# A nanobody against a winged helix-turn-helix domain from Bacillales

The binder covers a mostly helical surface near the N-terminus of its target, a winged helix-turn-helix DNA-binding domain from Bacillales. It is a 124-residue nanobody (VHH), numbered sequentially rather than by an antibody scheme. Every structure and binding outcome here is computed, not measured.

Target sequence: MNDTLRITNVLNDDTRLSIYEYISKKHNGVNVQEIATQFNIHPNVARLHLSKLEDIGMVNSHIQKNKKGGRPFRI

Starting binder: DVQLVESGGGLVHPGGSLRLSCAASGRTSSTRTMGWFRQAPGKDREFVAAIILIVAYTYYADSVQGRFTISRDNDKNSVYLQMNSLKPEDTAVYYCAALKRVRLPLKPEDVDYWGRGTQVTVSS

This is the structural model for those sequences.
Amino acid sequence: MNDTLRITNVLNDDTRLSIYEYISKKHNGVNVQEIATQFNIHPNVARLHLSKLEDIGMVNSHIQKNKKGGRPFRI
Amino acid sequence: DVQLVESGGGLVHPGGSLRLSCAASGRTSSTRTMGWFRQAPGKDREFVAAIILIVAYTYYADSVQGRFTISRDNDKNSVYLQMNSLKPEDTAVYYCAALKRVRLPLKPEDVDYWGRGTQVTVSS
């Protein structure tokens, strides 16, 4: 089944896993800008990593009332 | 490095159940995938089941699908293999396996760390 390959491809990236671990330590979620700053990467690269994690269900970005710094991602 | 210790093996009648445990110790934070292989006398070591620790995604060999369940504890240092509806062909030494990367399906050559094995015998 292609799901196994898709999941393993998403998870087989050291930076993406480090981003996941960082988010797992935050109770209130983390936005794209905080990830970009923390990992010294462009916000578009951070958004790509977060999107890939969201595609396989490891994080999600529920819509909440307006927060500074954009939509938070949390596990 | 990582040390793996299996337990829970034994003798059981056909149709019975056993639960295997594998405890990991040492530098376990780098371990991404854990699983089980088995080896019957005169045969090659074969894949049984695996779990990607971070997301608890499970994958099974066709021969055990629906009968065996792999799981992990909350701290991700132990994995378990619940074996139900056991058959004589399940008789083997069962080895815990760990990998420093995410990879499925598993082959023996992918494994970074092996346990010593635990004997499971299914006999009338």

At the start, the binder's CDR1 places R32 against target L17. In CDR2, I52 meets target L11, I54 meets Y20, V55 meets L11 and M58, and Y59 meets T4, while Y57 rests on T4 and I7 and hydrogen-bonds to T4. In CDR3, V102 touches target T8 and L11, and L104 touches T4 and T8. Each design is built on and compared with the reference, the best design so far. Substitutions are always in the binder.

1. The L99->I variant is predicted to engage the target about as strongly as the reference. Neither isomer at this CDR3 position makes a steady target contact, which may explain the indifference. A new contact between binder Y59 and target M1 brings no clear benefit, and L99 stays.

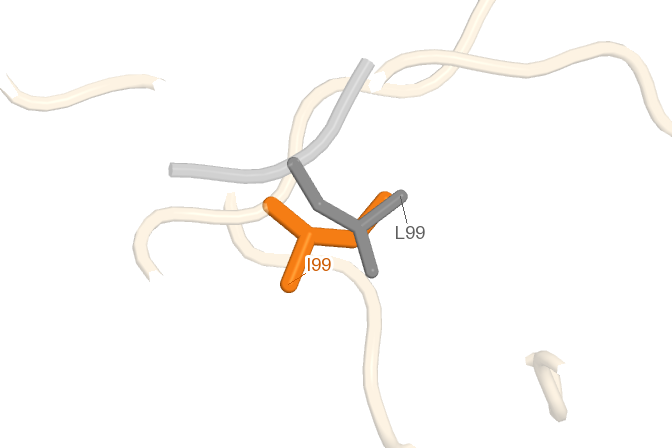
L99->I, with no target residue near enough to draw; close-ups show the old side chain in gray, the new in orange and target residues in blue. Dashes in these pictures mark polar contacts in a single prediction; the text follows the consensus of the predictions, so the two can differ.

2. The I52->V + V102->Y variant is a far worse predicted binder than the reference. Both original residues lie against target L11, and the variant cannot be placed reliably. Shrinking one may leave a gap while enlarging the other causes crowding, but their effects cannot be separated. Neither is kept.

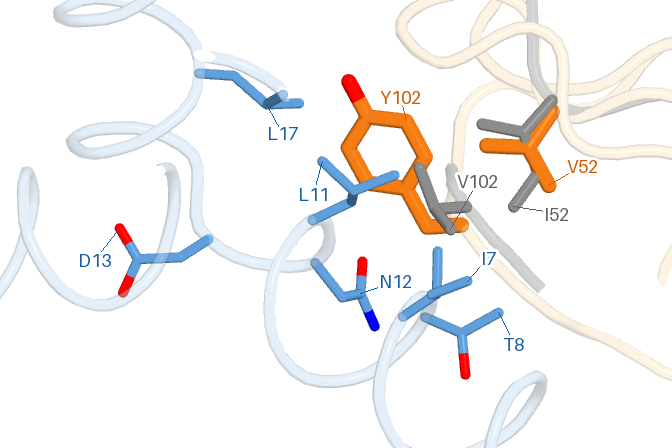
I52->V + V102->Y laid onto the earlier design's pose, near target T8, L11 and N12.

3. R32->F yields a binder expected to grip the target less firmly than the reference. Arginine lies along target L17, whereas the phenylalanine variant has no dependable binding pose. A rigid ring may fit poorly where a flexible, charged chain can bend, so R32 stays.

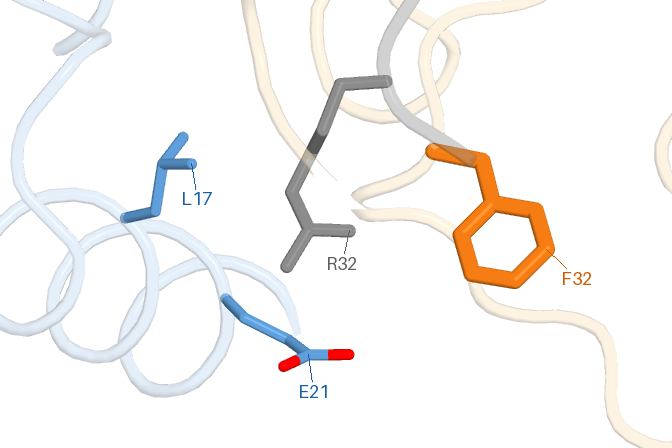
R32->F beside target L17 and E21.

4. The R32->K mutant should, by prediction, bind more avidly than the reference. Lysine touches target L17 just as arginine does, so the contacts do not explain the gain. It keeps the flexibility and positive charge, plausibly welcome near target E21, with a smaller tip. This design becomes the reference.

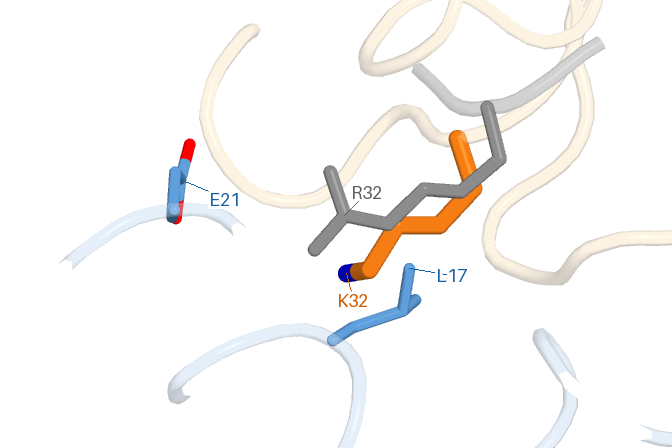
R32->K beside target L17 and E21.

5. The modelled complex with the I54->M variant holds together less tightly than the reference. In the current reference, I54 reaches target L17, Y20 and E21, and methionine touches the same residues. Perhaps a compact, branched side chain sits more steadily on this helix than a long, flexible one. I54 is retained.

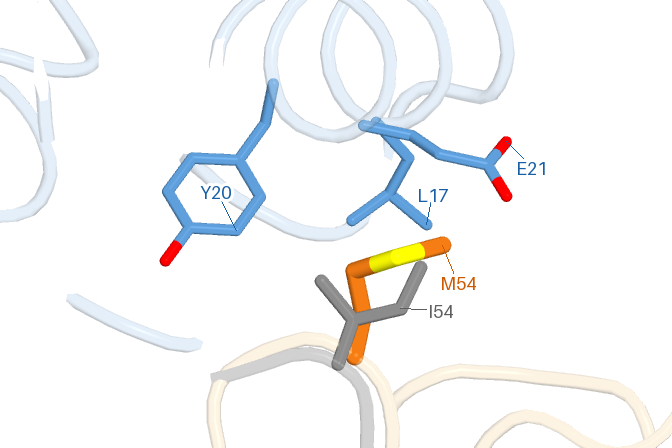
I54->M against target L17, Y20 and E21.

6. The L104->V variant is predicted to engage the target far less strongly than the reference. Leucine spans target T4 and T8, a helical turn apart, while valine leaves the binder without a reliable pose. The shorter side chain probably lacks the reach, and it is discarded.

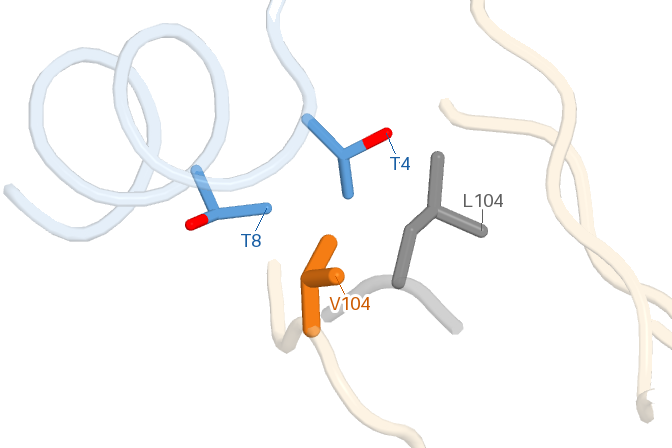
L104->V near target T4 and T8.

7. The Y57->D + L104->G variant is computed to be a far worse binder than the reference. Two side chains that cover target T4 give way to a short acid and no side chain at all, and no convincing pose emerges. Either loss could be responsible, and both are dropped.

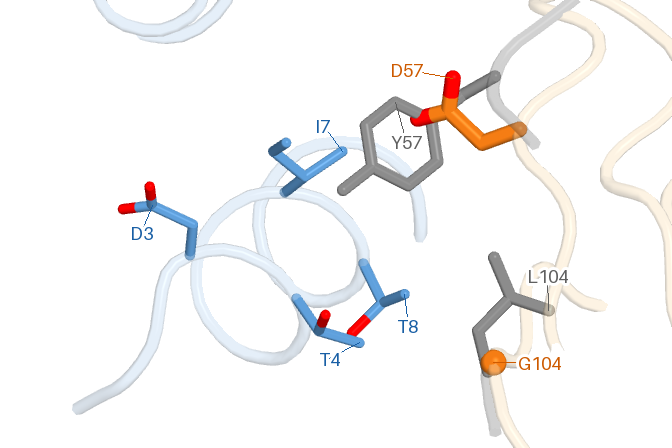
Y57->D + L104->G near target D3, T4, I7 and T8.

8. R101->Y yields a binder expected to grip about as firmly as the reference. Arginine and tyrosine both merely graze target N12, suggesting that this CDR3 position lies at the rim of the interface, where its chemistry matters little. The reference is unchanged.

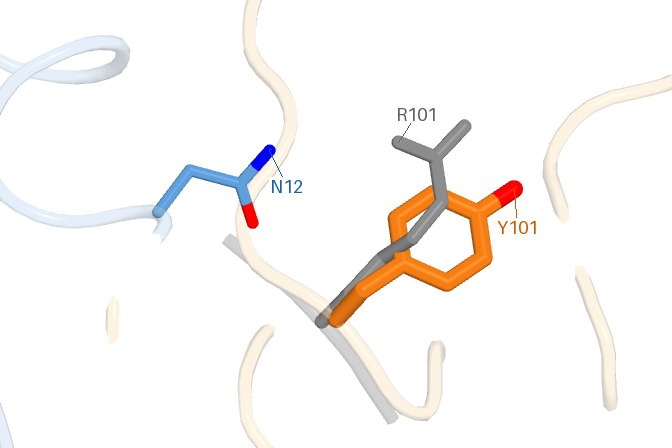
R101->Y near target N12.

9. The Y57->F mutant is predicted to bind less avidly than the reference. Phenylalanine still rests on target I7 but loses both the hydrogen bond to T4 and the packing against it. Since only a hydroxyl is removed, that group appears to secure the ring against the threonine. Y57 stays.

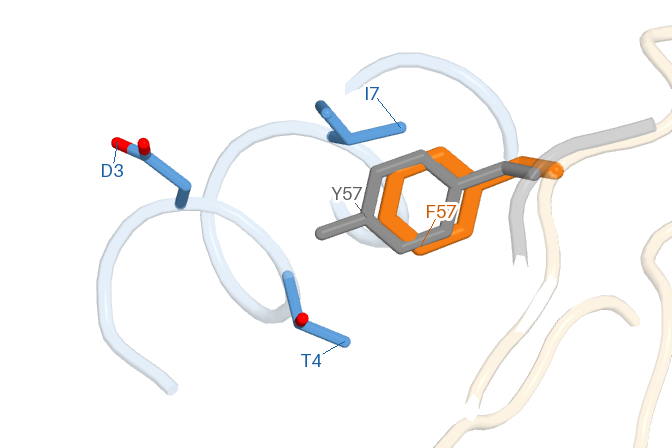
Y57->F beside target D3, T4 and I7.

10. The modelled complex with the R101->H variant is about as tight as the reference. Arginine's faint touch on target N12 disappears at no evident cost, again suggesting a peripheral position. Histidine is not adopted.

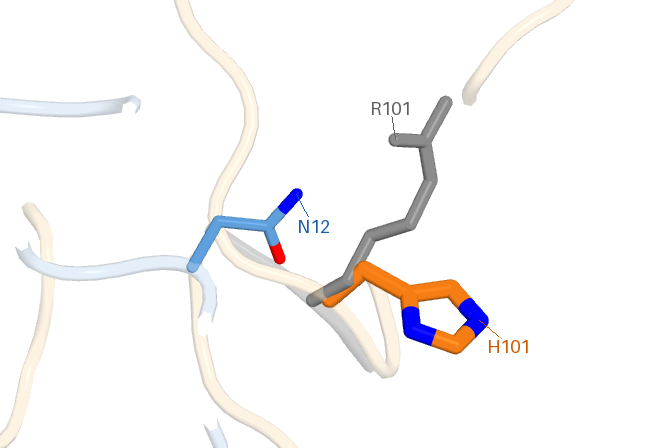
R101->H near target N12.

11. The I54->E + V55->Q variant is predicted to engage the target far less strongly than the reference. The original pair covers target L11, L17, Y20, E21 and M58, and the polar pair gives no trustworthy pose. Burying polar groups on this largely hydrophobic patch is probably costly, and E54 might repel target E21, though neither substitution is tested alone. Both are discarded.

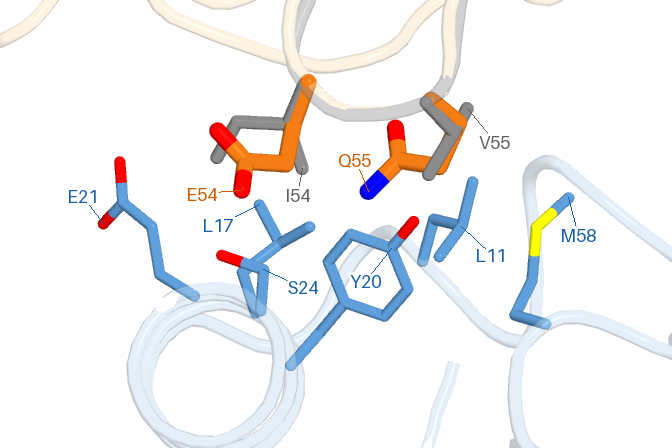
I54->E + V55->Q laid onto the earlier design's pose, near target L11, L17, Y20, E21 and M58.

12. The I54->V + A56->G variant is a better predicted binder than the reference. Valine keeps isoleucine's contacts with target L17, Y20 and E21, and position 56 has no steady contact before or after. A smaller branched residue may fit more neatly, or glycine may let CDR2 relax, but the contacts cannot say which. Both pass into the new reference.

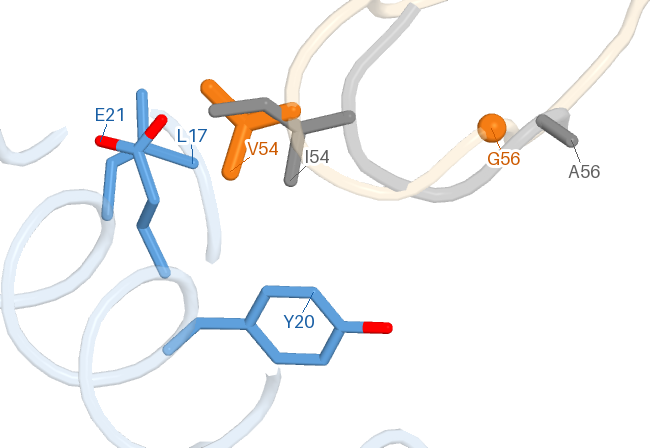
I54->V + A56->G near target L17, Y20 and E21.

13. I52->T + Y59->S yields a binder expected to grip far less firmly than the reference. The original side chains lie on target L11 and T4 respectively, and with small, polar replacements the binder cannot be positioned confidently. Lost packing surface is a likely cause, although the blame cannot be divided. Neither is kept.

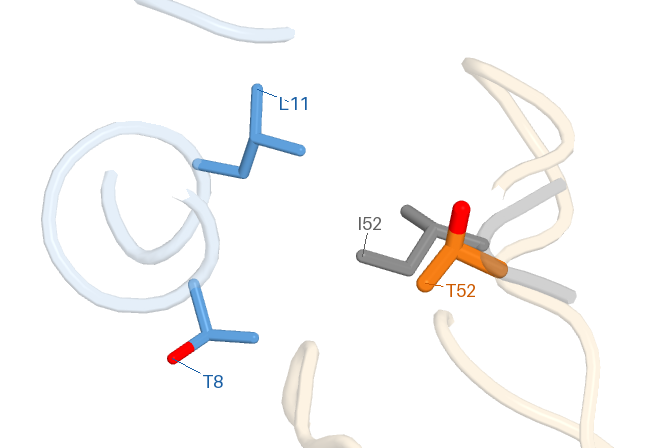
I52->T near target T8 and L11.

14. The L104->Y mutant is predicted to bind far more avidly than the reference. Tyrosine keeps leucine's contacts with target T4 and T8 and extends to L5, while binder Y59 also gains a contact with T8. The broad ring seems to cover more of this helix and help seat the neighbouring loop. This design becomes the reference.

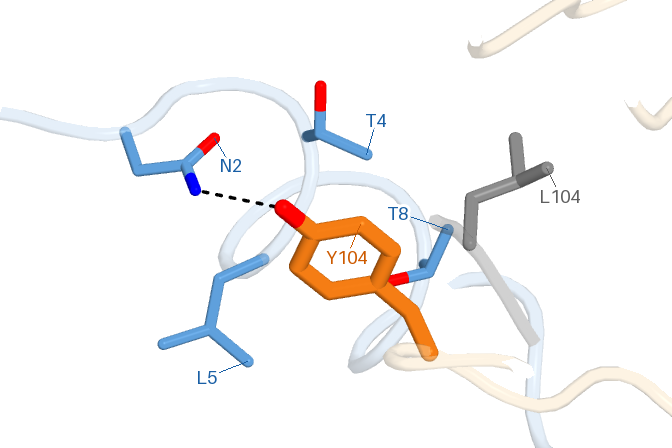
L104->Y beside target N2, T4, L5 and T8.

15. The modelled complex with the D112->N variant is about as tight as the reference. Neither residue at this CDR3 position touches the target steadily, so removing the charge presumably changes little at the interface. D112 remains.

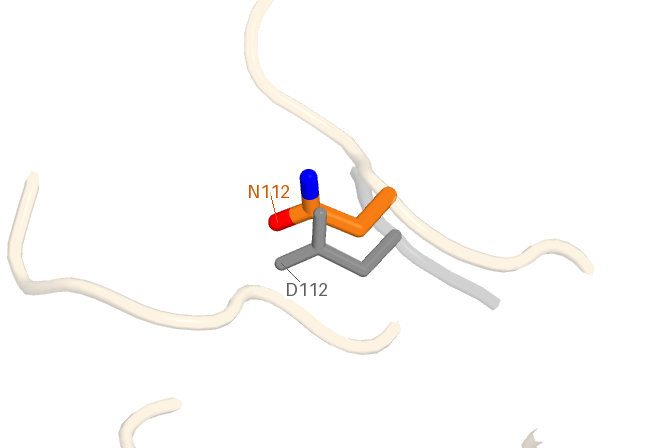
D112->N, with no target residue near enough to draw.

16. The Y59->W + V102->N variant is predicted to engage the target far less strongly than the reference. Tryptophan keeps the contacts with target T4 and T8, and binder Y104 gains one with N2. Position 102 trades packing on target T8, L11 and N12 for hydrogen bonds, one to the backbone of L11 and one from its own backbone to N12. These may not repay the lost hydrophobic contact, though the bulkier tryptophan could also be at fault. Both are dropped.

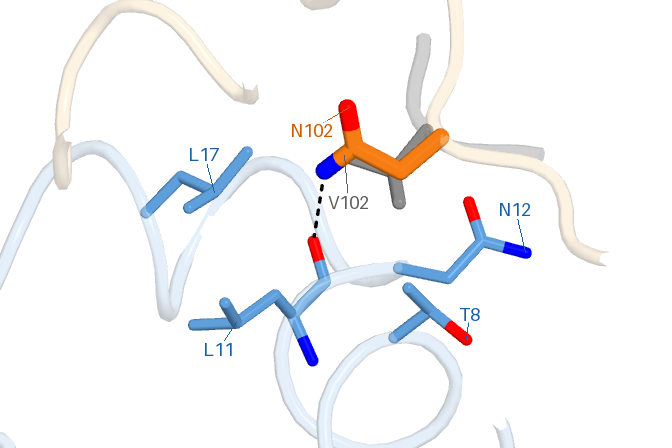
V102->N beside target T8, L11, N12 and L17.

17. The V54->F + Y104->F variant is computed to be a far worse binder than the reference. Position 54 loses target L17 and keeps only E21, while F104 touches T4, L5 and T8 as tyrosine does. That hints at a poor fit for the ring at 54, but a role for the missing hydroxyl at 104 cannot be excluded. Neither is kept.

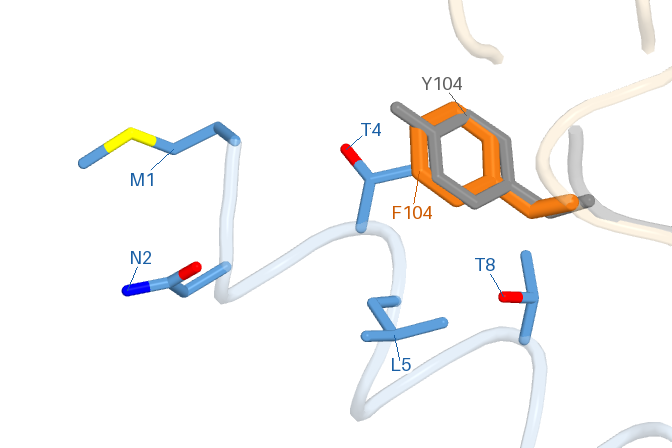
Y104->F beside target T4, L5 and T8.

18. Y104->V yields a binder expected to grip far less firmly than the reference. Valine loses target L5 and only brushes T4 and T8. Binder Y57 also stops packing on T4, and Y59 on T8, suggesting that a large residue at 104 supports the contacts around it. Y104 stays.

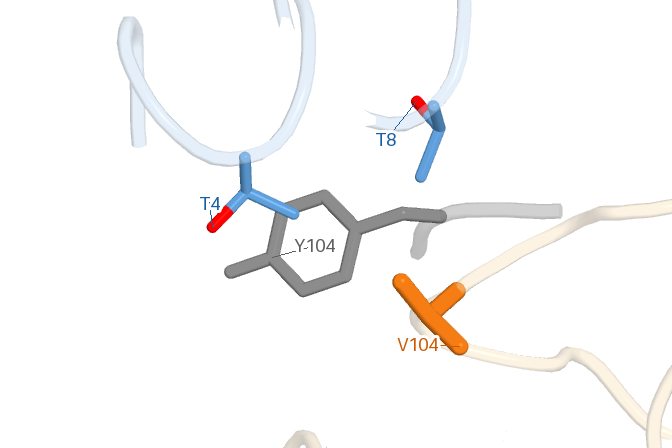
Y104->V near target T4 and T8, with the old binder laid onto the new pose.

The best design overall is design 14, carrying R32->K + I54->V + A56->G + L104->Y. It is predicted to bind far better than the starting nanobody, and its interface is modelled with confidence.

Final binder: DVQLVESGGGLVHPGGSLRLSCAASGRTSSTKTMGWFRQAPGKDREFVAAIILVVGYTYYADSVQGRFTISRDNDKNSVYLQMNSLKPEDTAVYYCAALKRVRYPLKPEDVDYWGRGTQVTVSS

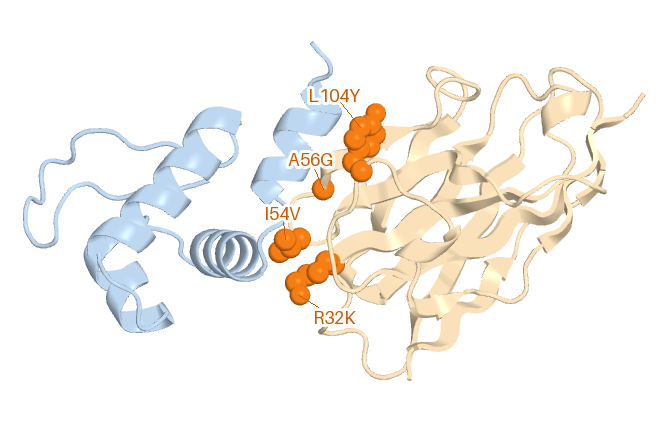
The final complex, with the target in pale blue, the binder in pale orange and side chains that differ from the start as orange spheres.

The predictions favor a binder that covers the target's T4, L5, I7 and T8 with aromatic rings. Position 104 needs reach, with tyrosine ahead of leucine and valine far behind. Position 57 prefers tyrosine, apparently for its hydrogen bond to target T4, and binder Y59 completes the cover over T4 and T8.

Around target L11, L17, Y20 and M58, the favored designs use compact, branched hydrophobic residues: the binder's I52, V54, V55 and V102, with G56 in the same CDR2 loop. Much of this evidence comes from paired substitutions, so it supports the set more firmly than any one member. At binder position 32, beside target L17, lysine is preferred to arginine, while the substitutions tried at 99, 101 and 112 make little difference.

The predictions argue against shortening 104, removing the hydroxyl at 57, or placing phenylalanine at 32 or methionine at 54. They also disfavor every tested combination that puts polar or aromatic side chains into the branched hydrophobic set, even when new hydrogen bonds form.